The starting design was a 75-residue helical minibinder, set against a CAP-Gly domain-containing protein from Rotaria. Every structure and every change in binding described here came from computer prediction, with nothing measured at the bench.

Target sequence: MMGRHRRPSVETTSPRRPYAPSSISDIRLNDMVKFSRPGGKISKGIVKYIGTLPGKSDQYLGLELEDEESKHDGIYQGQRLFQCKANKGVFVGFSKVIMAWSGK

Starting binder: QSERQRALRRLFRALIRELRRRYSGEAAEEAIYELERRILRGVRRALRRRGVPEASFLEEVDRLFEEAVEDVESQ

The binder met the target with its second and third helices. From helix 2, Y33, R37 and L40 lay across a largely hydrophobic patch that included target I42, V97, I98 and M99, while R44 reached target A20 and S22. Helix 3 rested against the loop carrying target P18 and Y19. Binder E36, D62 and E66 all formed salt bridges with target K34.

The first candidate carried L58Y, in helix 3, where the leucine had packed against target Y19. The result was a predicted gain, and this design became the incumbent, the one on which further edits were made. The tyrosine touched target P18 and A20 as well as Y19. Its broad ring probably covered more of the loop, and aromatic rings often sit well against proline.

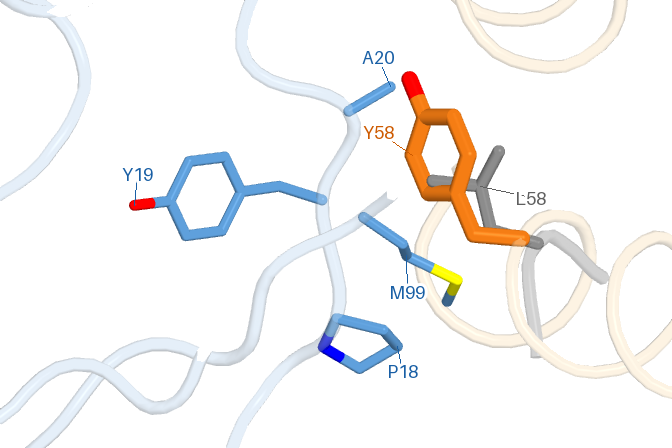
L58Y beside target P18, Y19, A20 and M99, with the old side chain in gray, the new one in orange and target residues in blue. These views use one predicted model apiece and draw its polar contacts as dashes; the text goes by what most predictions agree on, which may be fewer bonds.

Next came E36F in helix 2, replacing a glutamate that paired with target K34 and leaned on target I98. It underperformed the incumbent badly in silico. The phenylalanine still reached I98, and binder Y33 picked up contacts with target S36 and G40, but the salt bridge was gone. Nonpolar packing was apparently a poor substitute for a charge beside the lysine.

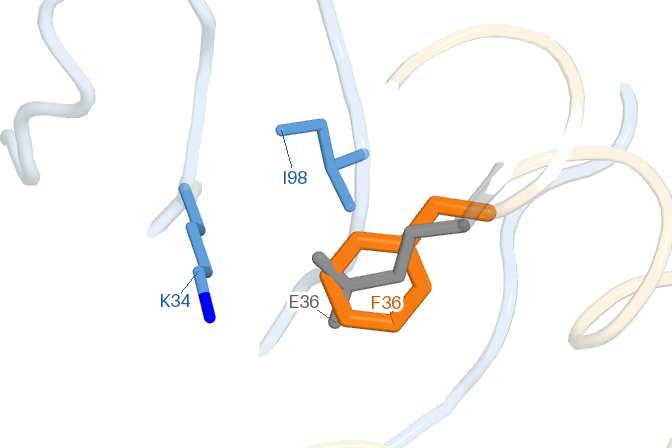
E36F with target K34 and I98.

D62E lengthened a helix 3 acid by one methylene. The aspartate had bridged to target K34 and packed against target M99. A large predicted loss followed. The glutamate kept both interactions, while binder Y33 gained a hold on target G40 and binder A55 lost touch with target R17. Those contacts do not explain so large a drop, though the longer chain may have fitted awkwardly.

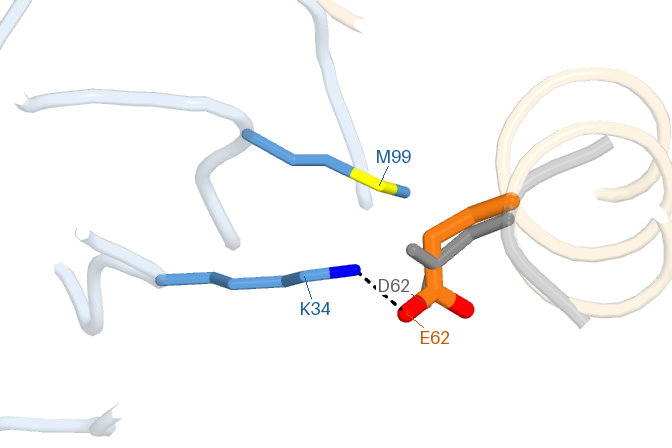
D62E with target K34 and M99.

E36W put a tryptophan in place of the glutamate lying against target K34 and I98. This candidate underperformed in silico, though less severely than the phenylalanine version. The indole packed against target K34, I42 and I98. That wider coverage may have repaid part of the cost of the missing salt bridge.

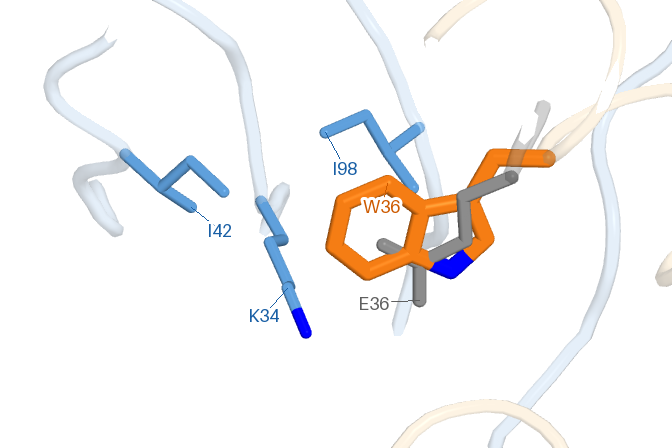
E36W with target K34, I42 and I98.

The following candidate combined E29M and E73L. E29, in helix 2, had rested on target G40, and E73, in helix 3, had no lasting contact with the target. Together they outperformed the incumbent in silico and were carried forward alongside Y58. The methionine only grazed target G39 and G40, and the leucine stayed clear of the target, so the contacts offer no obvious reason. Removing two negative charges or favoring the helices might have helped, but neither edit was tested alone.

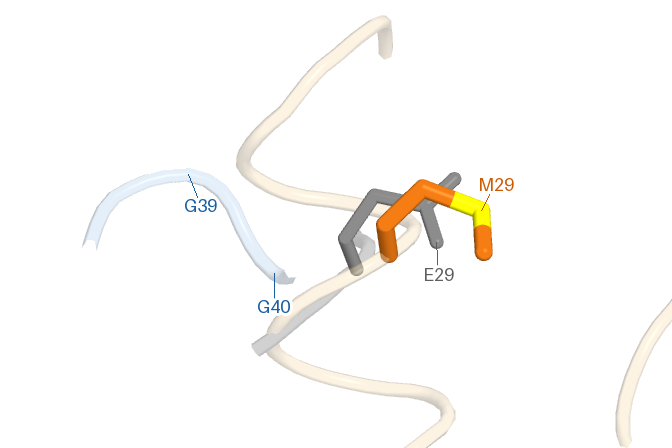
E29M with target G39 and G40.

Y33R was paired with E66D. The helix 2 tyrosine had packed against target I42 and I98, and the helix 3 glutamate had bridged to target K34. Predicted binding was essentially unchanged, and the incumbent stayed. The arginine gave up I98 but kept I42, touched target S36 and G40, and hydrogen-bonded to the G40 backbone. The shorter acid still reached K34, and binder E30 found a salt bridge with target K96. The new polar contacts may have balanced the lost ring.

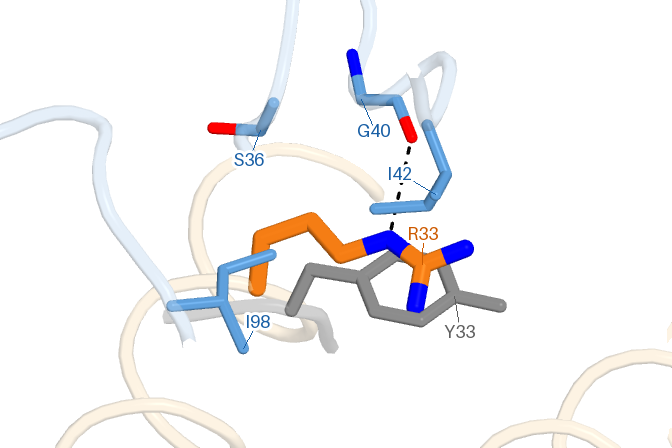
Y33R with target S36, G40, I42 and I98.

Another candidate joined R9L, at a helix 1 position away from the interface, with Y58L, which removed the ring spanning target P18, Y19 and A20. The pair brought a predicted loss. L9 made no regular contact, and L58 touched only Y19. Reduced coverage of the loop was the likely cause, although R9L could have contributed.

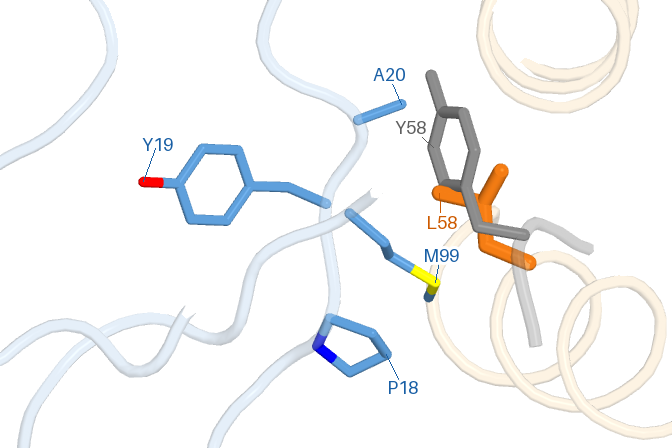
Y58L with target P18, Y19, A20 and M99.

E36D and E66R changed two of the acids bridging to target K34, the first of which also touched target I98. The predicted loss was large. The model could not place this binder with confidence, so no new contacts could be read. Shortening one acid and reversing the charge of another plausibly disrupted the lysine's surroundings, but their shares cannot be separated.

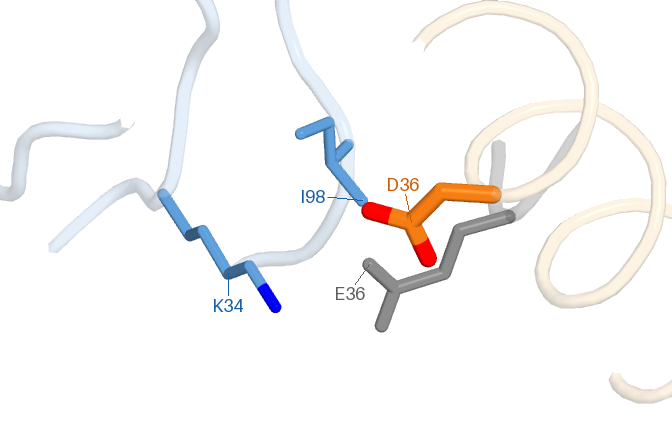
E36D with target K34 and I98, the variant overlaid on the earlier design's pose.

Y33R returned, this time with R44A. Y33 had lain against target I42 and I98. R44, farther along helix 2, had packed on target A20, hydrogen-bonded to its backbone and to target S22, and formed a salt bridge with target D26. The candidate ran level with the incumbent in silico and was not adopted. A44 merely brushed A20, while R33 again bonded to the target G40 backbone and binder R37 gained contacts with target S36 and K96. Either R44 mattered less than its contacts suggested, or those gains made up for it.

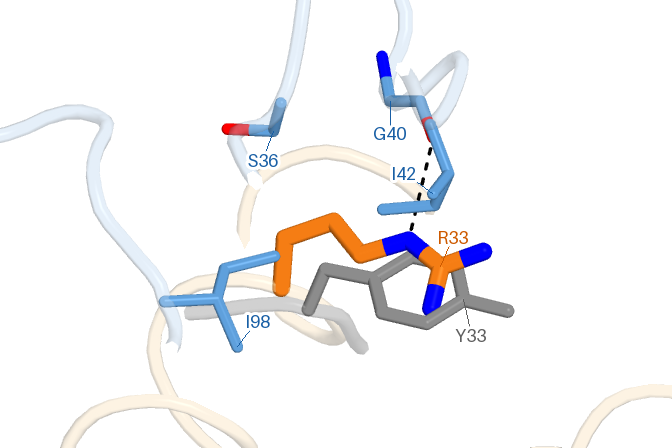
Y33R with target S36, G40, I42 and I98.

S56E placed an acid on helix 3, where the serine had made no consistent contact with the target. The prediction hardly moved, and the serine was kept. The glutamate also found no partner, which probably explains the indifference. Neighboring A55 lost its contact with target R17 at no evident cost.

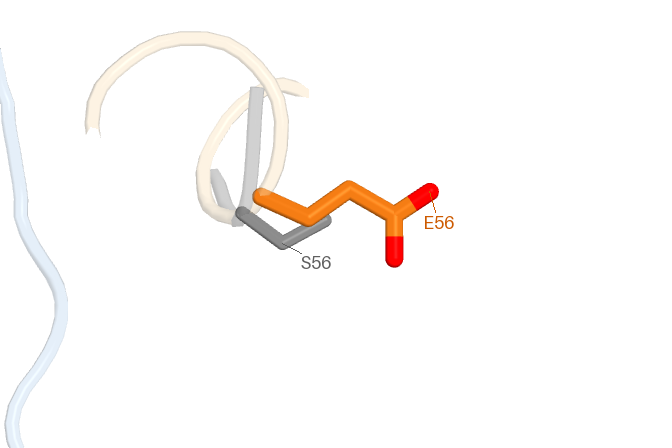
S56E, with no target residue near enough to be drawn.

R38N altered a helix 2 residue that did not engage the target, and was accompanied by Y58L, at the tyrosine covering target P18, Y19 and A20. This combination underperformed in silico. N38 stayed out of contact, and L58 again reached only Y19. Elsewhere, binder R41 gained contacts with target P21 and F94, while binder R44 lost its bridge to target D26. Thinner packing on the loop was again a plausible cause, though it was not isolated.

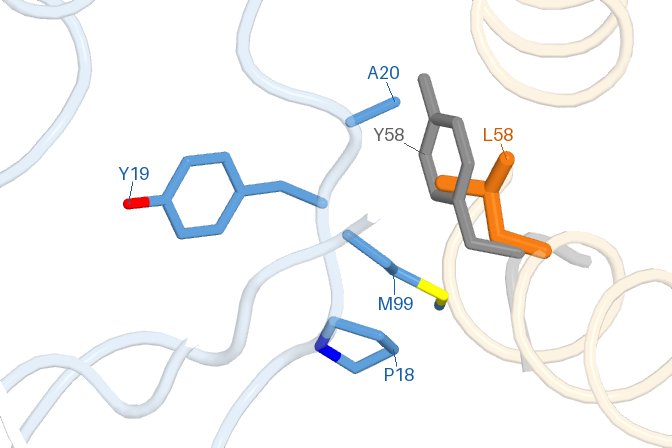
Y58L with target P18, Y19, A20 and M99.

E30A and E36Y removed two helix 2 glutamates, one skimming target G39 and G40, the other engaging target K34 and I98. The outcome was a steep predicted loss. A30 fell out of contact, and Y36 kept only I98. E30A may have played a part, but the result resembled that of E36F, pointing again to the missing salt bridge.

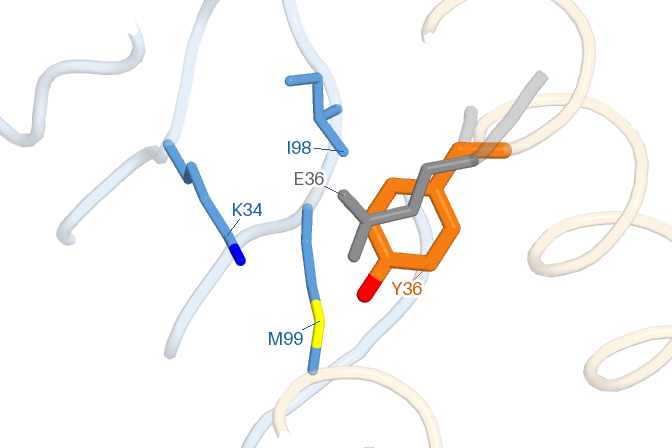
E36Y with target K34, I98 and M99.

R44D reversed the charge of the arginine that interacted with target A20, S22 and D26. On its own, it produced a predicted loss. The aspartate still packed against A20 but made neither the hydrogen bonds nor the salt bridge. Since alanine had been tolerated here alongside Y33R, repulsion from target D26 may have added to the cost of losing those bonds.

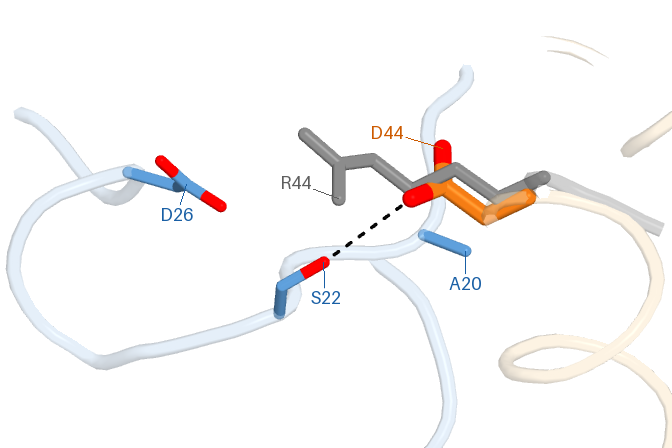
R44D with target A20, S22 and D26.

Two conservative edits, R37K and Y58F, came together. R37, in helix 2, had hydrogen-bonded to the backbone of target S95 and packed against target S95, V97 and I98, while Y58 covered target P18, Y19 and A20. There was no clear predicted change, so the incumbent stood. The lysine retained the backbone bond and I98, and the phenylalanine matched the tyrosine's contacts. This suggested that the ring at position 58 mattered more than its hydroxyl.

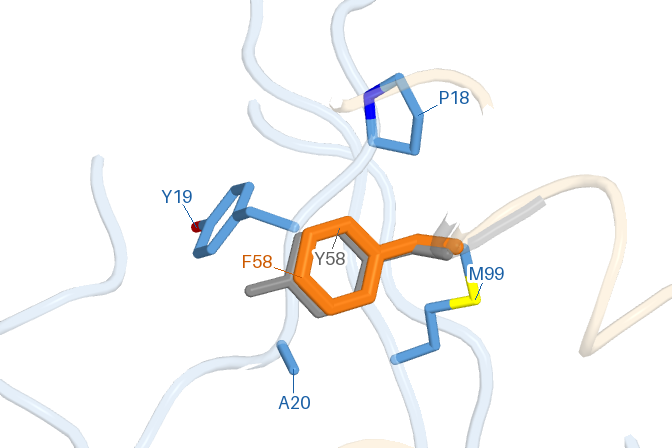
Y58F with target P18, Y19, A20 and M99.

E36M and Y58D replaced both the acid beside target K34 and I98 and the ring on target P18, Y19 and A20. In silico, the candidate underperformed by a wide margin. No reliable binding pose emerged. Methionine cannot form a salt bridge, and a small charged aspartate seems ill suited to the loop's nonpolar surface, so both edits could have done harm.

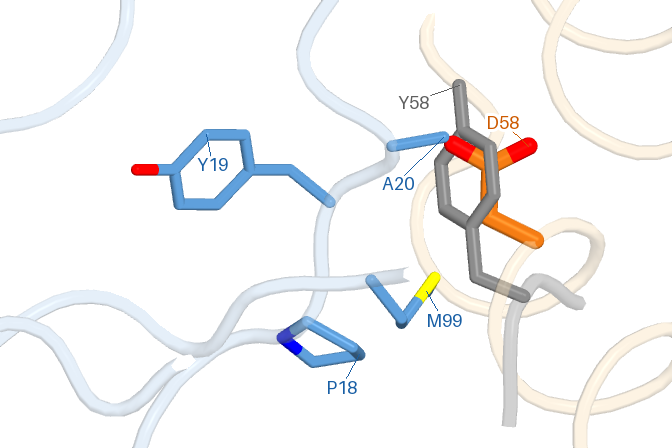
Y58D with target P18, Y19, A20 and M99.

R44K was tried with Y58L, changing the arginine at target A20, S22 and D26 and the tyrosine at target P18, Y19 and A20. The pair roughly matched the incumbent in silico without displacing it. The lysine preserved the hydrogen bonds, though not the salt bridge. This time L58 reached A20 as well as Y19, and binder M29 settled against target G40. That extra packing may be why leucine fared better here than in the other reversions.

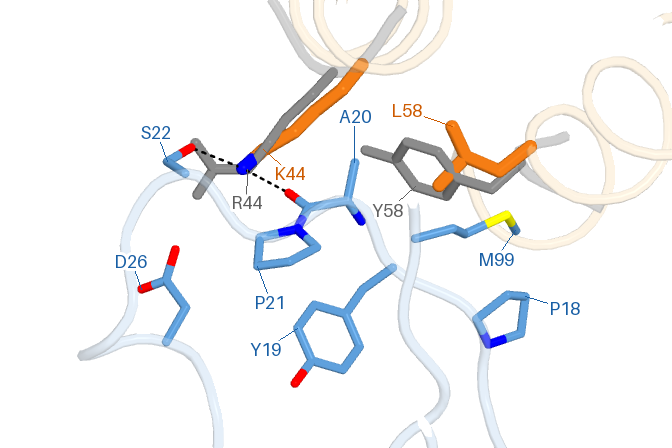
R44K and Y58L with target P18, Y19, A20, P21, S22, D26 and M99.

Y33Q and R44Q put glutamines in place of the ring on target I42 and I98 and the arginine at target A20, S22 and D26. A large predicted loss resulted. Q33 held only I42, and Q44 only A20. Contacts also vanished between binder E26 and target G39, binder R37 and target S95, and binder L40 and target I98. Unlike R33, Q33 made no compensating bond to target G40, so weakening both positions may have loosened helix 2 as a whole.

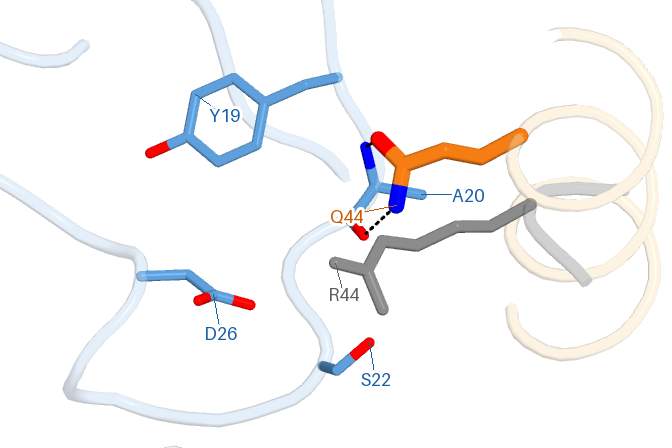
R44Q with target Y19, A20, S22 and D26.

E26D shortened a helix 2 acid resting on target G39, and A55V enlarged a helix 3 residue touching target R17 and P18. The prediction was about even, and neither edit was kept. Both new side chains retained the old partners, suggesting that these edges of the interface had room for small changes in size.

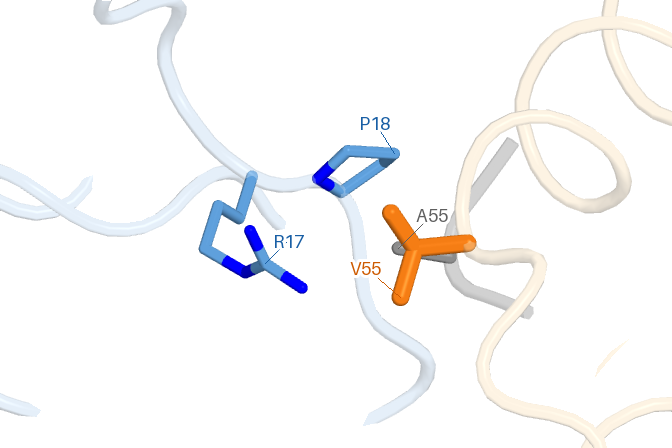
A55V with target R17 and P18.

The best design overall carried L58Y, E29M and E73L. It showed a large predicted gain over the start, with a confidently modelled interface.

Final binder: QSERQRALRRLFRALIRELRRRYSGEAAMEAIYELERRILRGVRRALRRRGVPEASFYEEVDRLFEEAVEDVLSQ

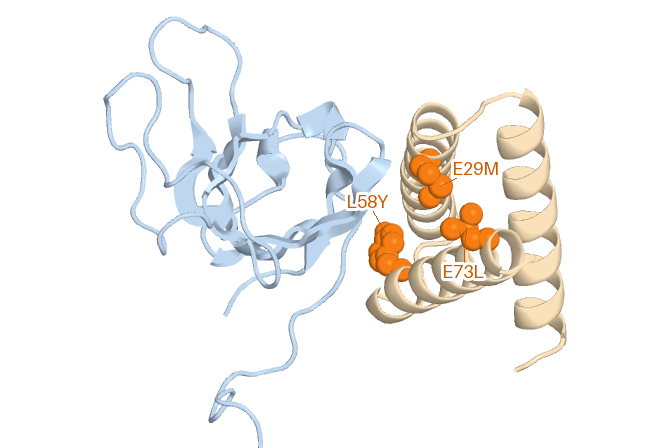
The whole final complex, with the target in pale blue, the binder in pale orange and the side chains that differ from the start as orange spheres.

For this target, the predictions favor acids around target K34, above all glutamate at binder position 36 and aspartate at 62. Every candidate that replaced E36 lost ground, and even lengthening D62 to glutamate was costly. Position 66 accepted either acid in the combination tested. Against target P18, Y19 and A20, they favor an aromatic ring at binder position 58, with tyrosine the best supported and phenylalanine apparently comparable.

Along helix 2, the models favor tyrosine or arginine at 33, near target I42, and arginine or lysine at 37 to bond with the target S95 backbone. Position 44 suited a long basic side chain, though alanine passed alongside R33. Binder L40 on target I98 and M99, and E59 on target P18 and W101, also belonged to the interface but were never varied. M29 and L73 were favored as a pair, for unclear reasons. The changes to avoid, on these predictions, are trading the acids at target K34 for hydrophobic or positive side chains, placing an acid at 44 near target D26, shrinking the ring at 58, and putting glutamine at both 33 and 44.